# Antibody variants against a zinc-specific metallo-regulatory protein

An aspartate on a helix lay at the centre of the modelled binding site on this bacterial zinc-specific metallo-regulatory protein. The binder was an antibody Fv, made of heavy-chain and light-chain variable domains.

Target sequence: MTDDESLDLVKQAIREVGLRATPARIATLQLLRHSSAPLTHAVVAEHLAASGVDKATAFRNLNDMADAGLLRRTELGDHVYRFEEFRPGEDESSSHPHFLCTACGTVSCLDDVKLTAGSQRASQAVGEVTEILLRGRCNDCQQTSP

Starting design: VH: QVQLQESGPGLVKPSETLSLTCTVSGFSVSQYTSHWVRQAPGKGLEWLGVIYPEGMADYNTPFTSRLTISVDTSKNQFSLKLSSVTAADTAVYYCARSGLRALDHWGQGTLVTVSS VL: EIVLTQSPDFQSVTPKEKVTITCRASQSVNIFLHWYQQKPDQSPKLLIKHISELMSGIPSRFSGSGSGTDFTLTINSLEAEDAATYYCQQSDDFPWTFGQGTKLEIK

Backbone model:
Amino acid sequence: MTDDESLDLVKQAIREVGLRATPARIATLQLLRHSSAPLTHAVVAEHLAASGVDKATAFRNLNDMADAGLLRRTELGDHVYRFEEFRPGEDESSSHPHFLCTACGTVSCLDDVKLTAGSQRASQAVGEVTEILLRGRCNDCQQTSP
Amino acid sequence: QVQLQESGPGLVKPSETLSLTCTVSGFSVSQYTSHWVRQAPGKGLEWLGVIYPEGMADYNTPFTSRLTISVDTSKNQFSLKLSSVTAADTAVYYCARSGLRALDHWGQGTLVTVSS
Amino acid sequence: EIVLTQSPDFQSVTPKEKVTITCRASQSVNIFLHWYQQKPDQSPKLLIKHISELMSGIPSRFSGSGSGTDFTLTINSLEAEDAATYYCQQSDDFPWTFGQGTKLEIK
């Protein structure tokens, strides 16, 4: 895929949710697609500063894109807000599972994780499941354990 | 079920600060943007501003010097403070939630009267 | 600031008739044009988002259409309970703005 074709796909995704494909929005979505992981405001703002986008603009673009339905805003119980692109077929009421490393704070997407039938019945007896989160130590942090 | 409810004093003296709180249930303020809208008696709707879950806000231009919107995620609440009020600030104040850039749920509204 | 101008300001209509309310934006708002209904002494209620997407629980006699700067709310076969003020609203750019409203009364 050429750089021109990749840029066109990013512009299309932005336009499909009704937003104009501004340089700041294009740069934001390109970063999120390259990272393949949920990113914080701070990480996005730092990256976009090299492209001439100030922090206030980066913040506004992330929230505008989330409020338009292009990005998911996620808070995983650690008081940190993160943004990622919705998976095909997802909406605001459904979330793919995540892994949070409790040692380094890295978040990974877990596309193949599902509740077993028994776990689903047990959890439904309590209430509606809106999020699946696994907490643990990632492989890199396990290597540094004494 | 999603619900929003405004609370606060219904009478405020001129030059003082109007203070309202919106208490929400059925969703978390950490998941959506939260808005204030007002309506003067017999008049149309006026968007005042928005608070993001992270605590930043954007305000309608005439209010940037007098309006503060804040959020308390631990209480599932967001608030409005409007300083230096006059009779022109008499209105019904609504809190609302935005989903997909539309104000899809509203509180019942609370009338605030600015009078001596 | 994006100005939304509704037409008409007021309309008195007979039940079962078709009603059309227009909203014109001073610049393109893309898909971020929404319609609200406000009955007397009630809060506004979202009817239609994104030009034409009917909200759950809203009767099918309501529909929205348009693009860019010109938008229409249509009520086919008006019911007595539709007596209300209707507002269009844009969320394309801050500040978010509302039209001045269209008051419908039923004869």
């Amino acid at each position: 895929m050429t750089d021109d074709e990749s840029l066109d796909l990013v512009k299309q995704a932005i336009r499909e949710v009704g937003l104009r494909a501004t340089p700041a929005r294009i740069a934001t979505l390109q970063l999120l697609r390259h990272s393949s992981a949920p990113l914080t405001h701070a990480v996005v703002a730092e990256h976009l500063a090299a492209s001439g986008v100030d922090k206030a603009t980066a913040f506004r673009n992330l929230n505008d894109m989330a409020d338009a339905g292009l990005l998911r805003r996620t808070e995983l119980g650690d008081h940190v807000y993160r943004f990622e692109e919705f998976r095909p077929g997802e909406d605001e009421s459904s979330s793919h599972p995540h892994f949070l490393c409790t040692a380094c704070g890295t978040v990974s997407c877990l596309d193949d994780v599902k509740l077993t039938a028994g776990s689903q019945r047990a959890s439904q007896a309590v209430g509606e499941v809106t999020e699946i989160l696994l907490r643990g130590r990632c492989n890199d942090c396990q290597q540094t354990s004494p | 079920q999603v619900q929003l409810q405004e609370s606060g004093p219904g009478l405020v003296k001129p030059s003082e600060t109007l203070s309202l709180t919106c208490t929400v249930s059925g969703f978390s303020v950490s998941q959506y943007t939260s808005h204030w809208v007002r309506q003067a008696p017999g008049k149309g709707l006026e968007w005042l501003g928005v608070i993001y879950p992270e605590g930043m806000a954007d305000y309608n231009t005439p209010f940037t010097s007098r309006l503060t919107i804040s959020v308390d995620t631990s209480k599932n609440q967001f608030s409005l403070k409007l300083s230096s009020v006059t009779a022109a600030d008499t209105a019904v104040y609504y809190c609302a939630r935005s989903g997909l850039r539309a104000l899809d749920h509203w509180g019942q509204g609370t009338l605030v009267t600015v009078s001596s | 600031e994006i100005v939304l101008t509704q037409s008409p300001d007021f309309q008195s209509v007979t039940p079962k008739e078709k009603v059309t309310i227009t909203c014109r934006a001073s610049q393109s708002v893309n898909i971020f044009l929404h319609w609200y209904q406000q009955k007397p002494d009630q809060s506004p209620k979202l009817l239609i988002k994104h030009i034409s997407e009917l909200m759950s629980g809203i009767p099918s006699r309501f529909s929205g259409s348009g693009s860019g700067t010109d938008f229409t709310l249509t009520i086919n076969s008006l019911e007595a309970e539709d007596a209300a003020t209707y507002y269009c609203q844009q969320s394309d750019d801050f500040p978010w703005t509302f039209g001045q409203g269209t008051k419908l009364e039923i004869k």

Numbering is sequential along each chain and follows no antibody convention. The aspartate, target Asp67, hydrogen-bonded to heavy-chain Ser98 and, backbone to backbone, to heavy-chain Leu100 and Arg101. All structures and outcomes here were a model's predictions, not measurements.

## Heavy-chain Y52F

Tyr52 in CDR-H2 rested against target Phe59 and Asn63. Predicted affinity for the Y52F variant went down. The model could not place it reliably, and the starting contacts did not explain why the missing hydroxyl mattered.

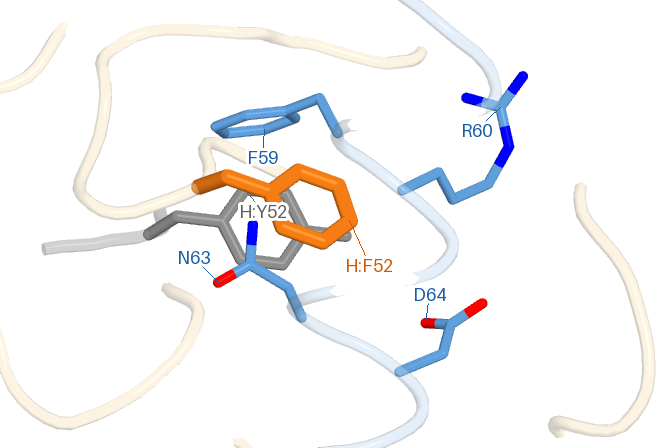
Heavy-chain Y52F, with the old side chain gray, the new one orange, and target Phe59, Arg60, Asn63 and Asp64 blue. Each close-up shows one of several predicted models, with close polar atoms joined by dashes; only those that persist from model to model count as bonds in the text.

## Light-chain F32L

Phe32 in CDR-L1 touched target Gly18, Leu19 and Ala68. Against the starting design, the F32L variant won on predicted affinity by a wide margin and became the best design so far. Leucine touched only Gly18, while heavy-chain Arg101 gained contact with target Leu19 and no longer lay near the like charge of target Arg25. The smaller side chain may have let Arg101 settle more favorably.

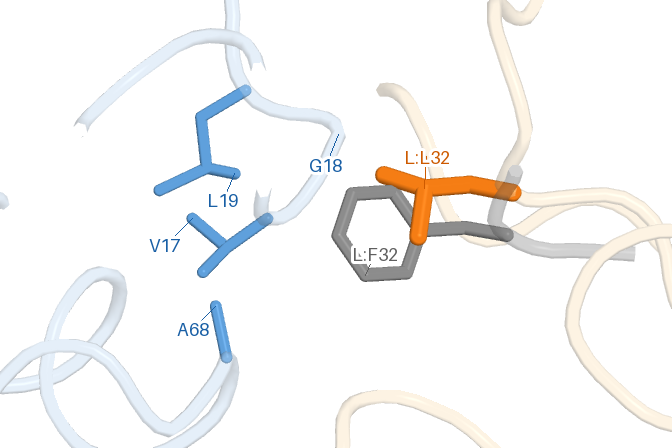
Light-chain F32L beside target Gly18, Leu19 and Ala68.

## Heavy-chain T33N with light-chain L32F

Heavy-chain Thr33 in CDR-H1 grazed target Asp67 and Arg73, and light-chain Leu32 met target Gly18. Modelling T33N with L32F suggested essentially unchanged binding, and the pair was not kept. Asparagine lay against Asp67 and hydrogen-bonded to Arg73. Phenylalanine regained target Leu19, but heavy-chain Arg101 again approached target Arg25. A gain and a loss may have cancelled.

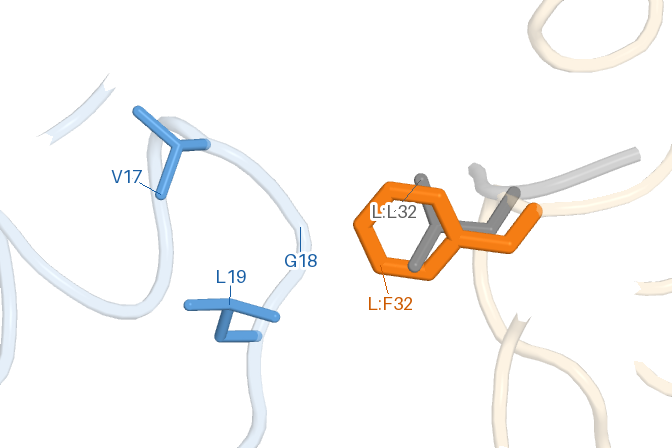
Light-chain L32F beside target Val17, Gly18 and Leu19.

## Heavy-chain M56Q

Met56 in CDR-H2 lay against target Phe59 and Arg60. Predicted affinity for the M56Q variant fell sharply, and no dependable complex emerged. Glutamine has a similar length, but its polar amide was probably a poor substitute for a nonpolar thioether beside an aromatic ring.

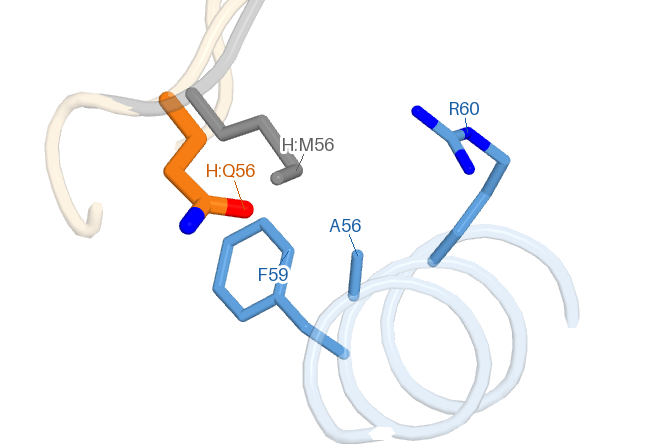
Heavy-chain M56Q near target Ala56, Phe59 and Arg60.

## Heavy-chain R101I with light-chain L32N

Heavy-chain Arg101 in CDR-H3 touched target Leu19, Asp67 and Ala68 and formed a salt bridge with Asp64; light-chain Leu32 touched target Gly18. Against the best design so far, the variant with R101I and L32N lost heavily on predicted affinity. Its placement was uncertain. Removing the salt bridge was a plausible cause, though neither mutation was tested alone.

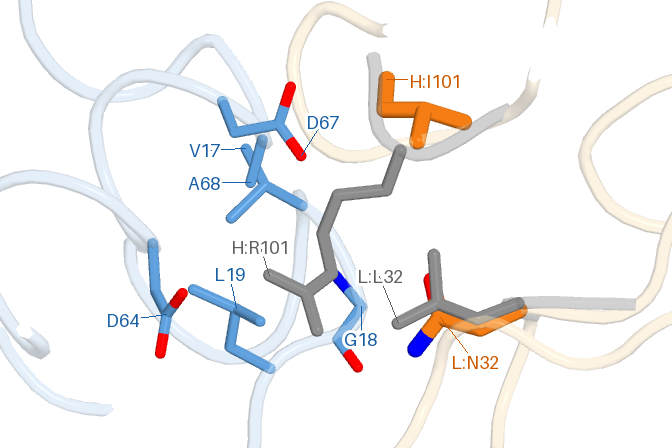
Heavy-chain R101I and light-chain L32N, laid onto the earlier design's pose, near target Gly18, Leu19, Asp64 and Asp67.

## Heavy-chain Y32F

Tyr32 in CDR-H1 hydrogen-bonded to target Glu92. Modelling Y32F suggested about the same binding, so tyrosine stayed. Phenylalanine rested against Glu92, and heavy-chain Arg101 gained a hydrogen bond to the backbone of target Asp64. The hydroxyl's bond apparently contributed little, or its loss was offset.

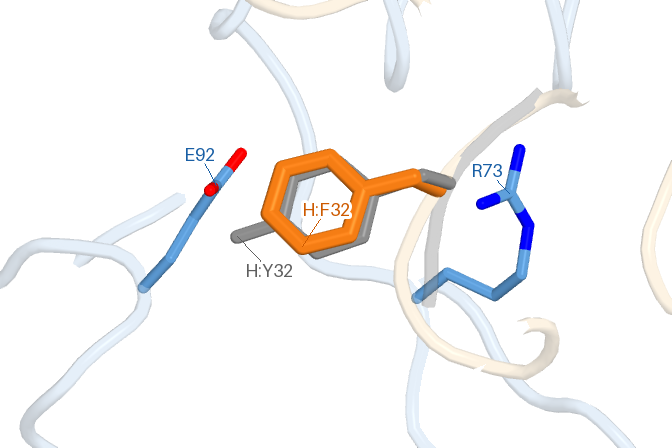
Heavy-chain Y32F beside target Arg73 and Glu92.

## Heavy-chain Q31G with R101M

The backbone of Gln31 in CDR-H1 hydrogen-bonded to target Arg73, while heavy-chain Arg101 engaged target Leu19, Asp64, Asp67 and Ala68. Predicted affinity for the variant with Q31G and R101M dropped steeply. No trustworthy arrangement was found. Methionine offered length without charge, and glycine may have loosened its loop, but the two effects could not be separated.

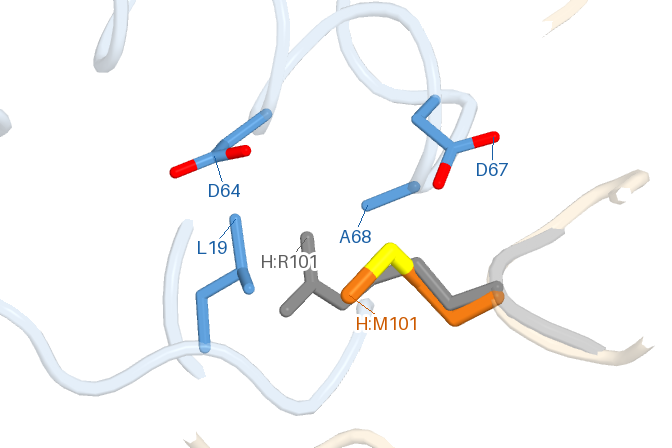
Heavy-chain R101M, laid onto the earlier design's pose, near target Leu19, Asp64, Asp67 and Ala68.

## Heavy-chain T33N

Thr33 made only glancing contact with target Asp67 and Arg73. Against the best design so far, the T33N variant won on predicted affinity and was carried forward with light-chain Leu32. Asparagine pressed against target Asp67 and hydrogen-bonded to Arg73 and the backbone of Asn63. Its amide, both donor and acceptor, probably bridged partners that threonine could not span. Nearby, heavy-chain Tyr52 and Glu54 left target Phe59 and hydrogen-bonded to target Asp64 and His41, respectively.

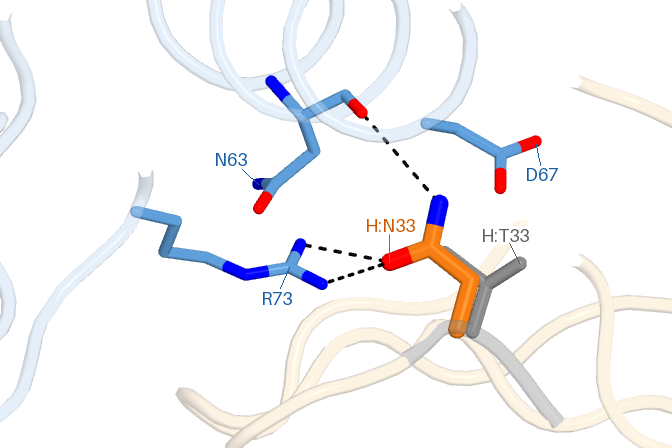
Heavy-chain T33N among target Asn63, Asp67 and Arg73.

## Heavy-chain G99K with light-chain F94Y

Heavy-chain Gly99 in CDR-H3 brushed target Asp67, and light-chain Phe94 in CDR-L3 lay against target Asp64. Modelling G99K with F94Y suggested better binding, and both were kept. Lysine formed a salt bridge with target Glu92, while tyrosine added a hydrogen bond to Asp64 and contact with target Arg60. Heavy-chain Arg101 also gained a salt bridge with Asp67. Both new side chains suited this acidic surface, so either or both could have been responsible.

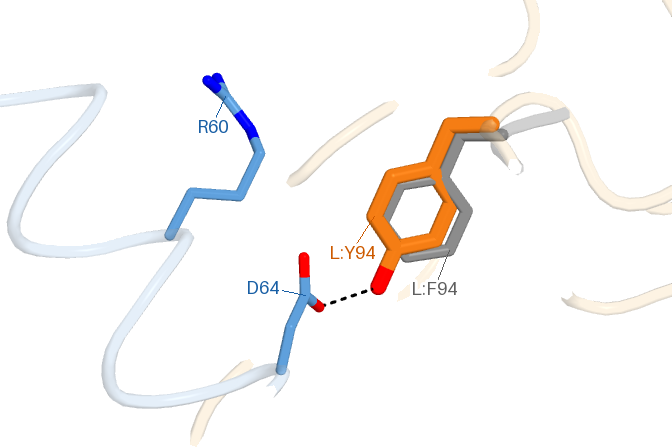
Light-chain F94Y beside target Arg60 and Asp64.

## Heavy-chain Y32R

Tyr32 now scarcely reached target Arg73 and Glu92. Predicted affinity for the Y32R variant stayed about the same, and it was set aside. Arginine formed a salt bridge with Glu92, perhaps adding little because heavy-chain Lys99 already paired with that carboxylate.

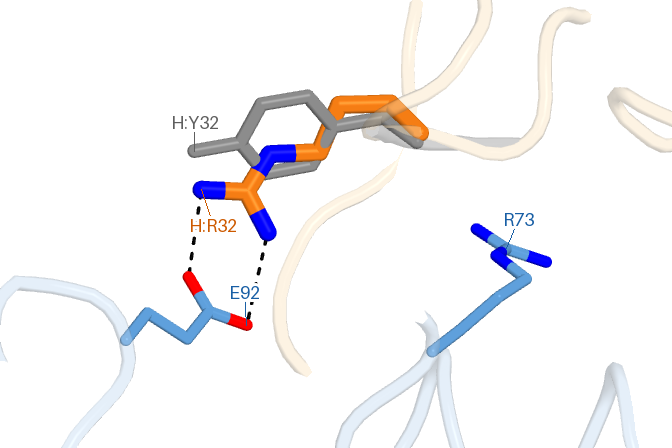
Heavy-chain Y32R near target Arg73 and Glu92.

## Heavy-chain R101E

Arg101 now formed salt bridges with target Asp64 and Asp67 and touched Ala68. Against the best design so far, the R101E variant lost by a large margin on predicted affinity. The model found no convincing fit. Glutamate would have put a negative charge beside both aspartates, probably turning attraction into repulsion.

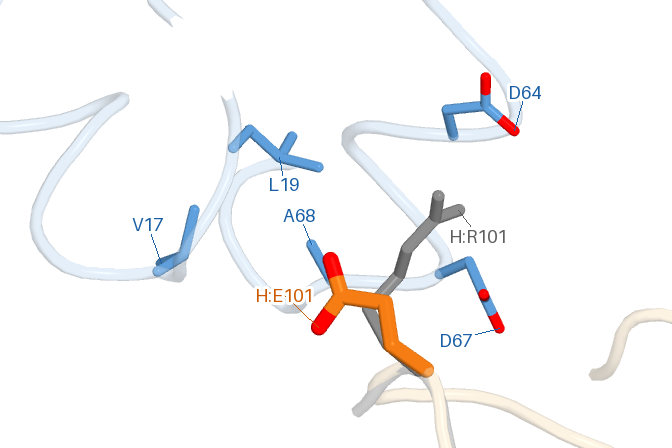
Heavy-chain R101E, laid onto the earlier design's pose, near target Asp64, Asp67 and Ala68.

## Light-chain L32F

Leu32 still rested on target Gly18. Modelling L32F alone suggested poorer binding. Phenylalanine added contact with target Leu19, but heavy-chain Arg101 lost its salt bridge to target Asp67, and heavy-chain Asn33 lost its bond to target Asn63. As before, the ring seemed to gain local contact at the expense of the arginine's position.

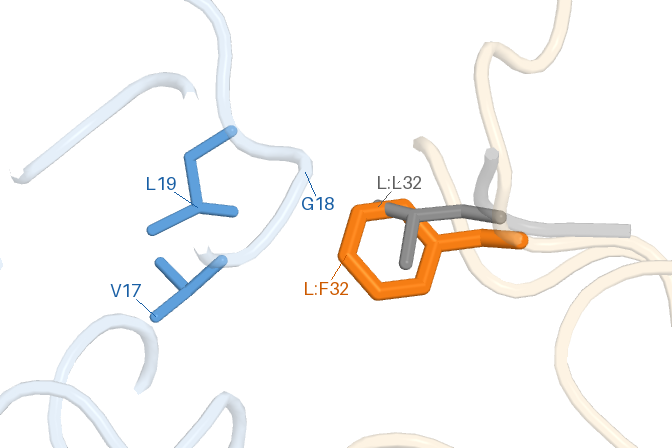
Light-chain L32F near target Val17, Gly18 and Leu19.

## Heavy-chain N33S

Asn33 linked target Asn63, Asp67 and Arg73. Predicted affinity for the N33S variant went down. Serine hydrogen-bonded only to Asp67, which lost its hydrogen bond with heavy-chain Ser98 and its salt bridge with heavy-chain Arg101. Like threonine, serine appeared too short to span the site.

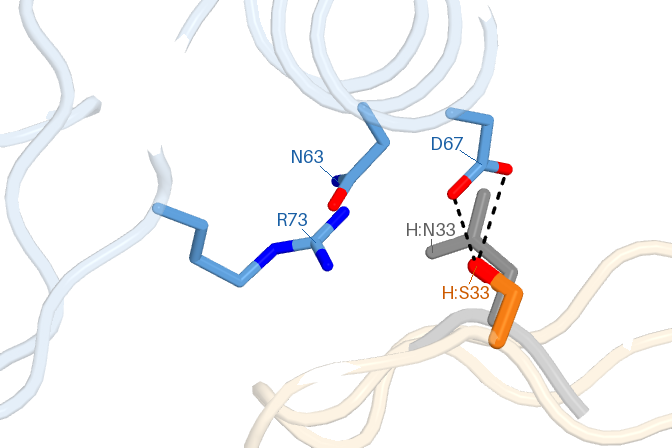
Heavy-chain N33S among target Asn63, Asp67 and Arg73.

## Heavy-chain L100I with R101T

Leu100 and Arg101 both held the backbone of target Asp67, and the arginine paired with target Asp64 and Asp67. Against the best design so far, the variant with L100I and R101T fell far behind on predicted affinity. It could not be positioned with confidence. Loss of the positive charge was a likely factor, although the branching near the backbone in both new residues might also have distorted the loop.

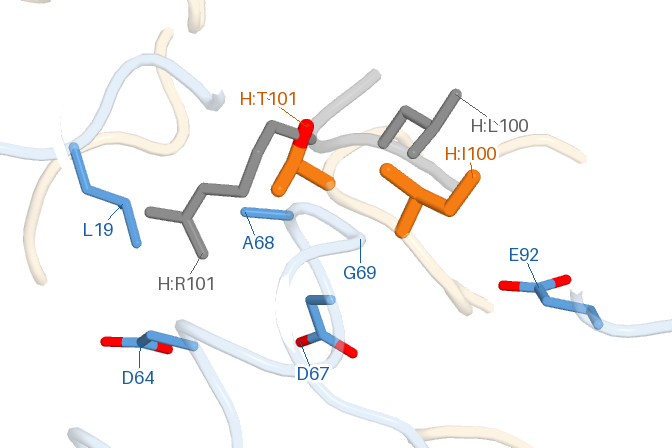
Heavy-chain L100I and R101T, laid onto the earlier design's pose, near target Asp64, Asp67, Ala68 and Glu92.

## Heavy-chain N33T with L100Q

Asn33 contacted target Asn63, Asp67 and Arg73, while heavy-chain Leu100 bonded to the Asp67 backbone. Modelling N33T with L100Q suggested poorer binding. Glutamine preserved the backbone bond and touched target Ala68, but threonine engaged only Asp67. Heavy-chain Arg101 lost its Asp67 salt bridge, and light-chain Tyr94 its hydrogen bond to target Asp64. Losing asparagine could have explained the decline, though glutamine's share remained unknown.

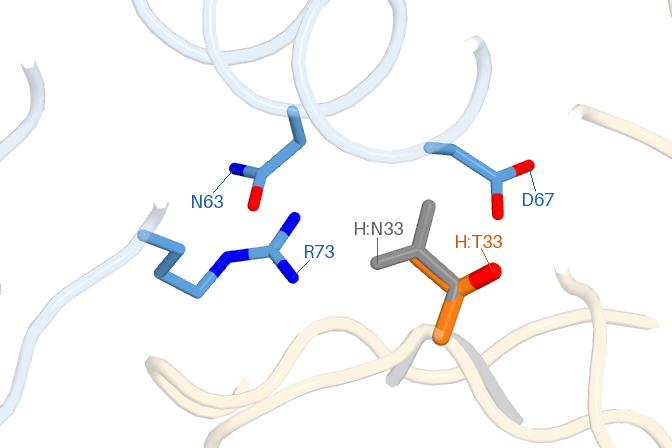
Heavy-chain N33T among target Asn63, Asp67 and Arg73.

## What the predictions favored

The best design overall combined heavy-chain T33N and G99K with light-chain F32L and F94Y. It was predicted to bind far better than the start, with a confidently modelled interface.

Final design: VH: QVQLQESGPGLVKPSETLSLTCTVSGFSVSQYNSHWVRQAPGKGLEWLGVIYPEGMADYNTPFTSRLTISVDTSKNQFSLKLSSVTAADTAVYYCARSKLRALDHWGQGTLVTVSS VL: EIVLTQSPDFQSVTPKEKVTITCRASQSVNILLHWYQQKPDQSPKLLIKHISELMSGIPSRFSGSGSGTDFTLTINSLEAEDAATYYCQQSDDYPWTFGQGTKLEIK

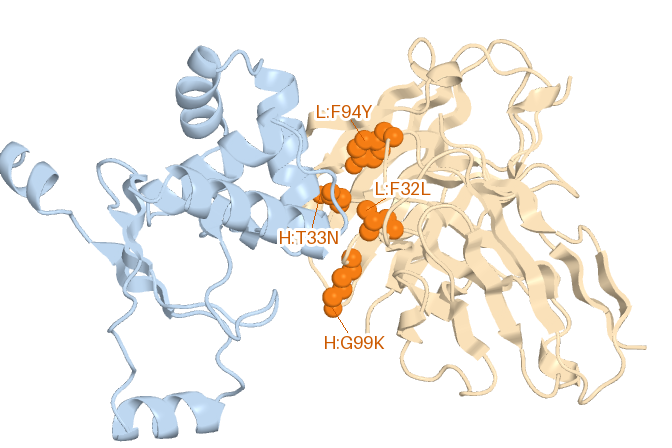
The final complex, with the target pale blue, the binder pale orange, and side chains that differ from the start as orange spheres.

The predictions favored positive charge and hydrogen-bond donors facing the target's acidic residues. Chief among these was heavy-chain Arg101, paired with target Asp64 and Asp67. Heavy-chain Lys99 and light-chain Tyr94, tested only together, met target Glu92 and Asp64. Heavy-chain position 33 did best with an amide reaching from target Asn63 to Arg73.

Around this polar centre, the model preferred heavy-chain Met56 against target Phe59, heavy-chain Tyr52 beside target Asn63, and light-chain Leu32 on target Gly18. Changes at heavy-chain position 32 brought no predicted gain. The choices to avoid, by these predictions, were phenylalanine at light-chain position 32 and, in the heavy chain, phenylalanine at 52, glutamine at 56, a short hydroxyl side chain at 33, and loss or reversal of the charge at 101.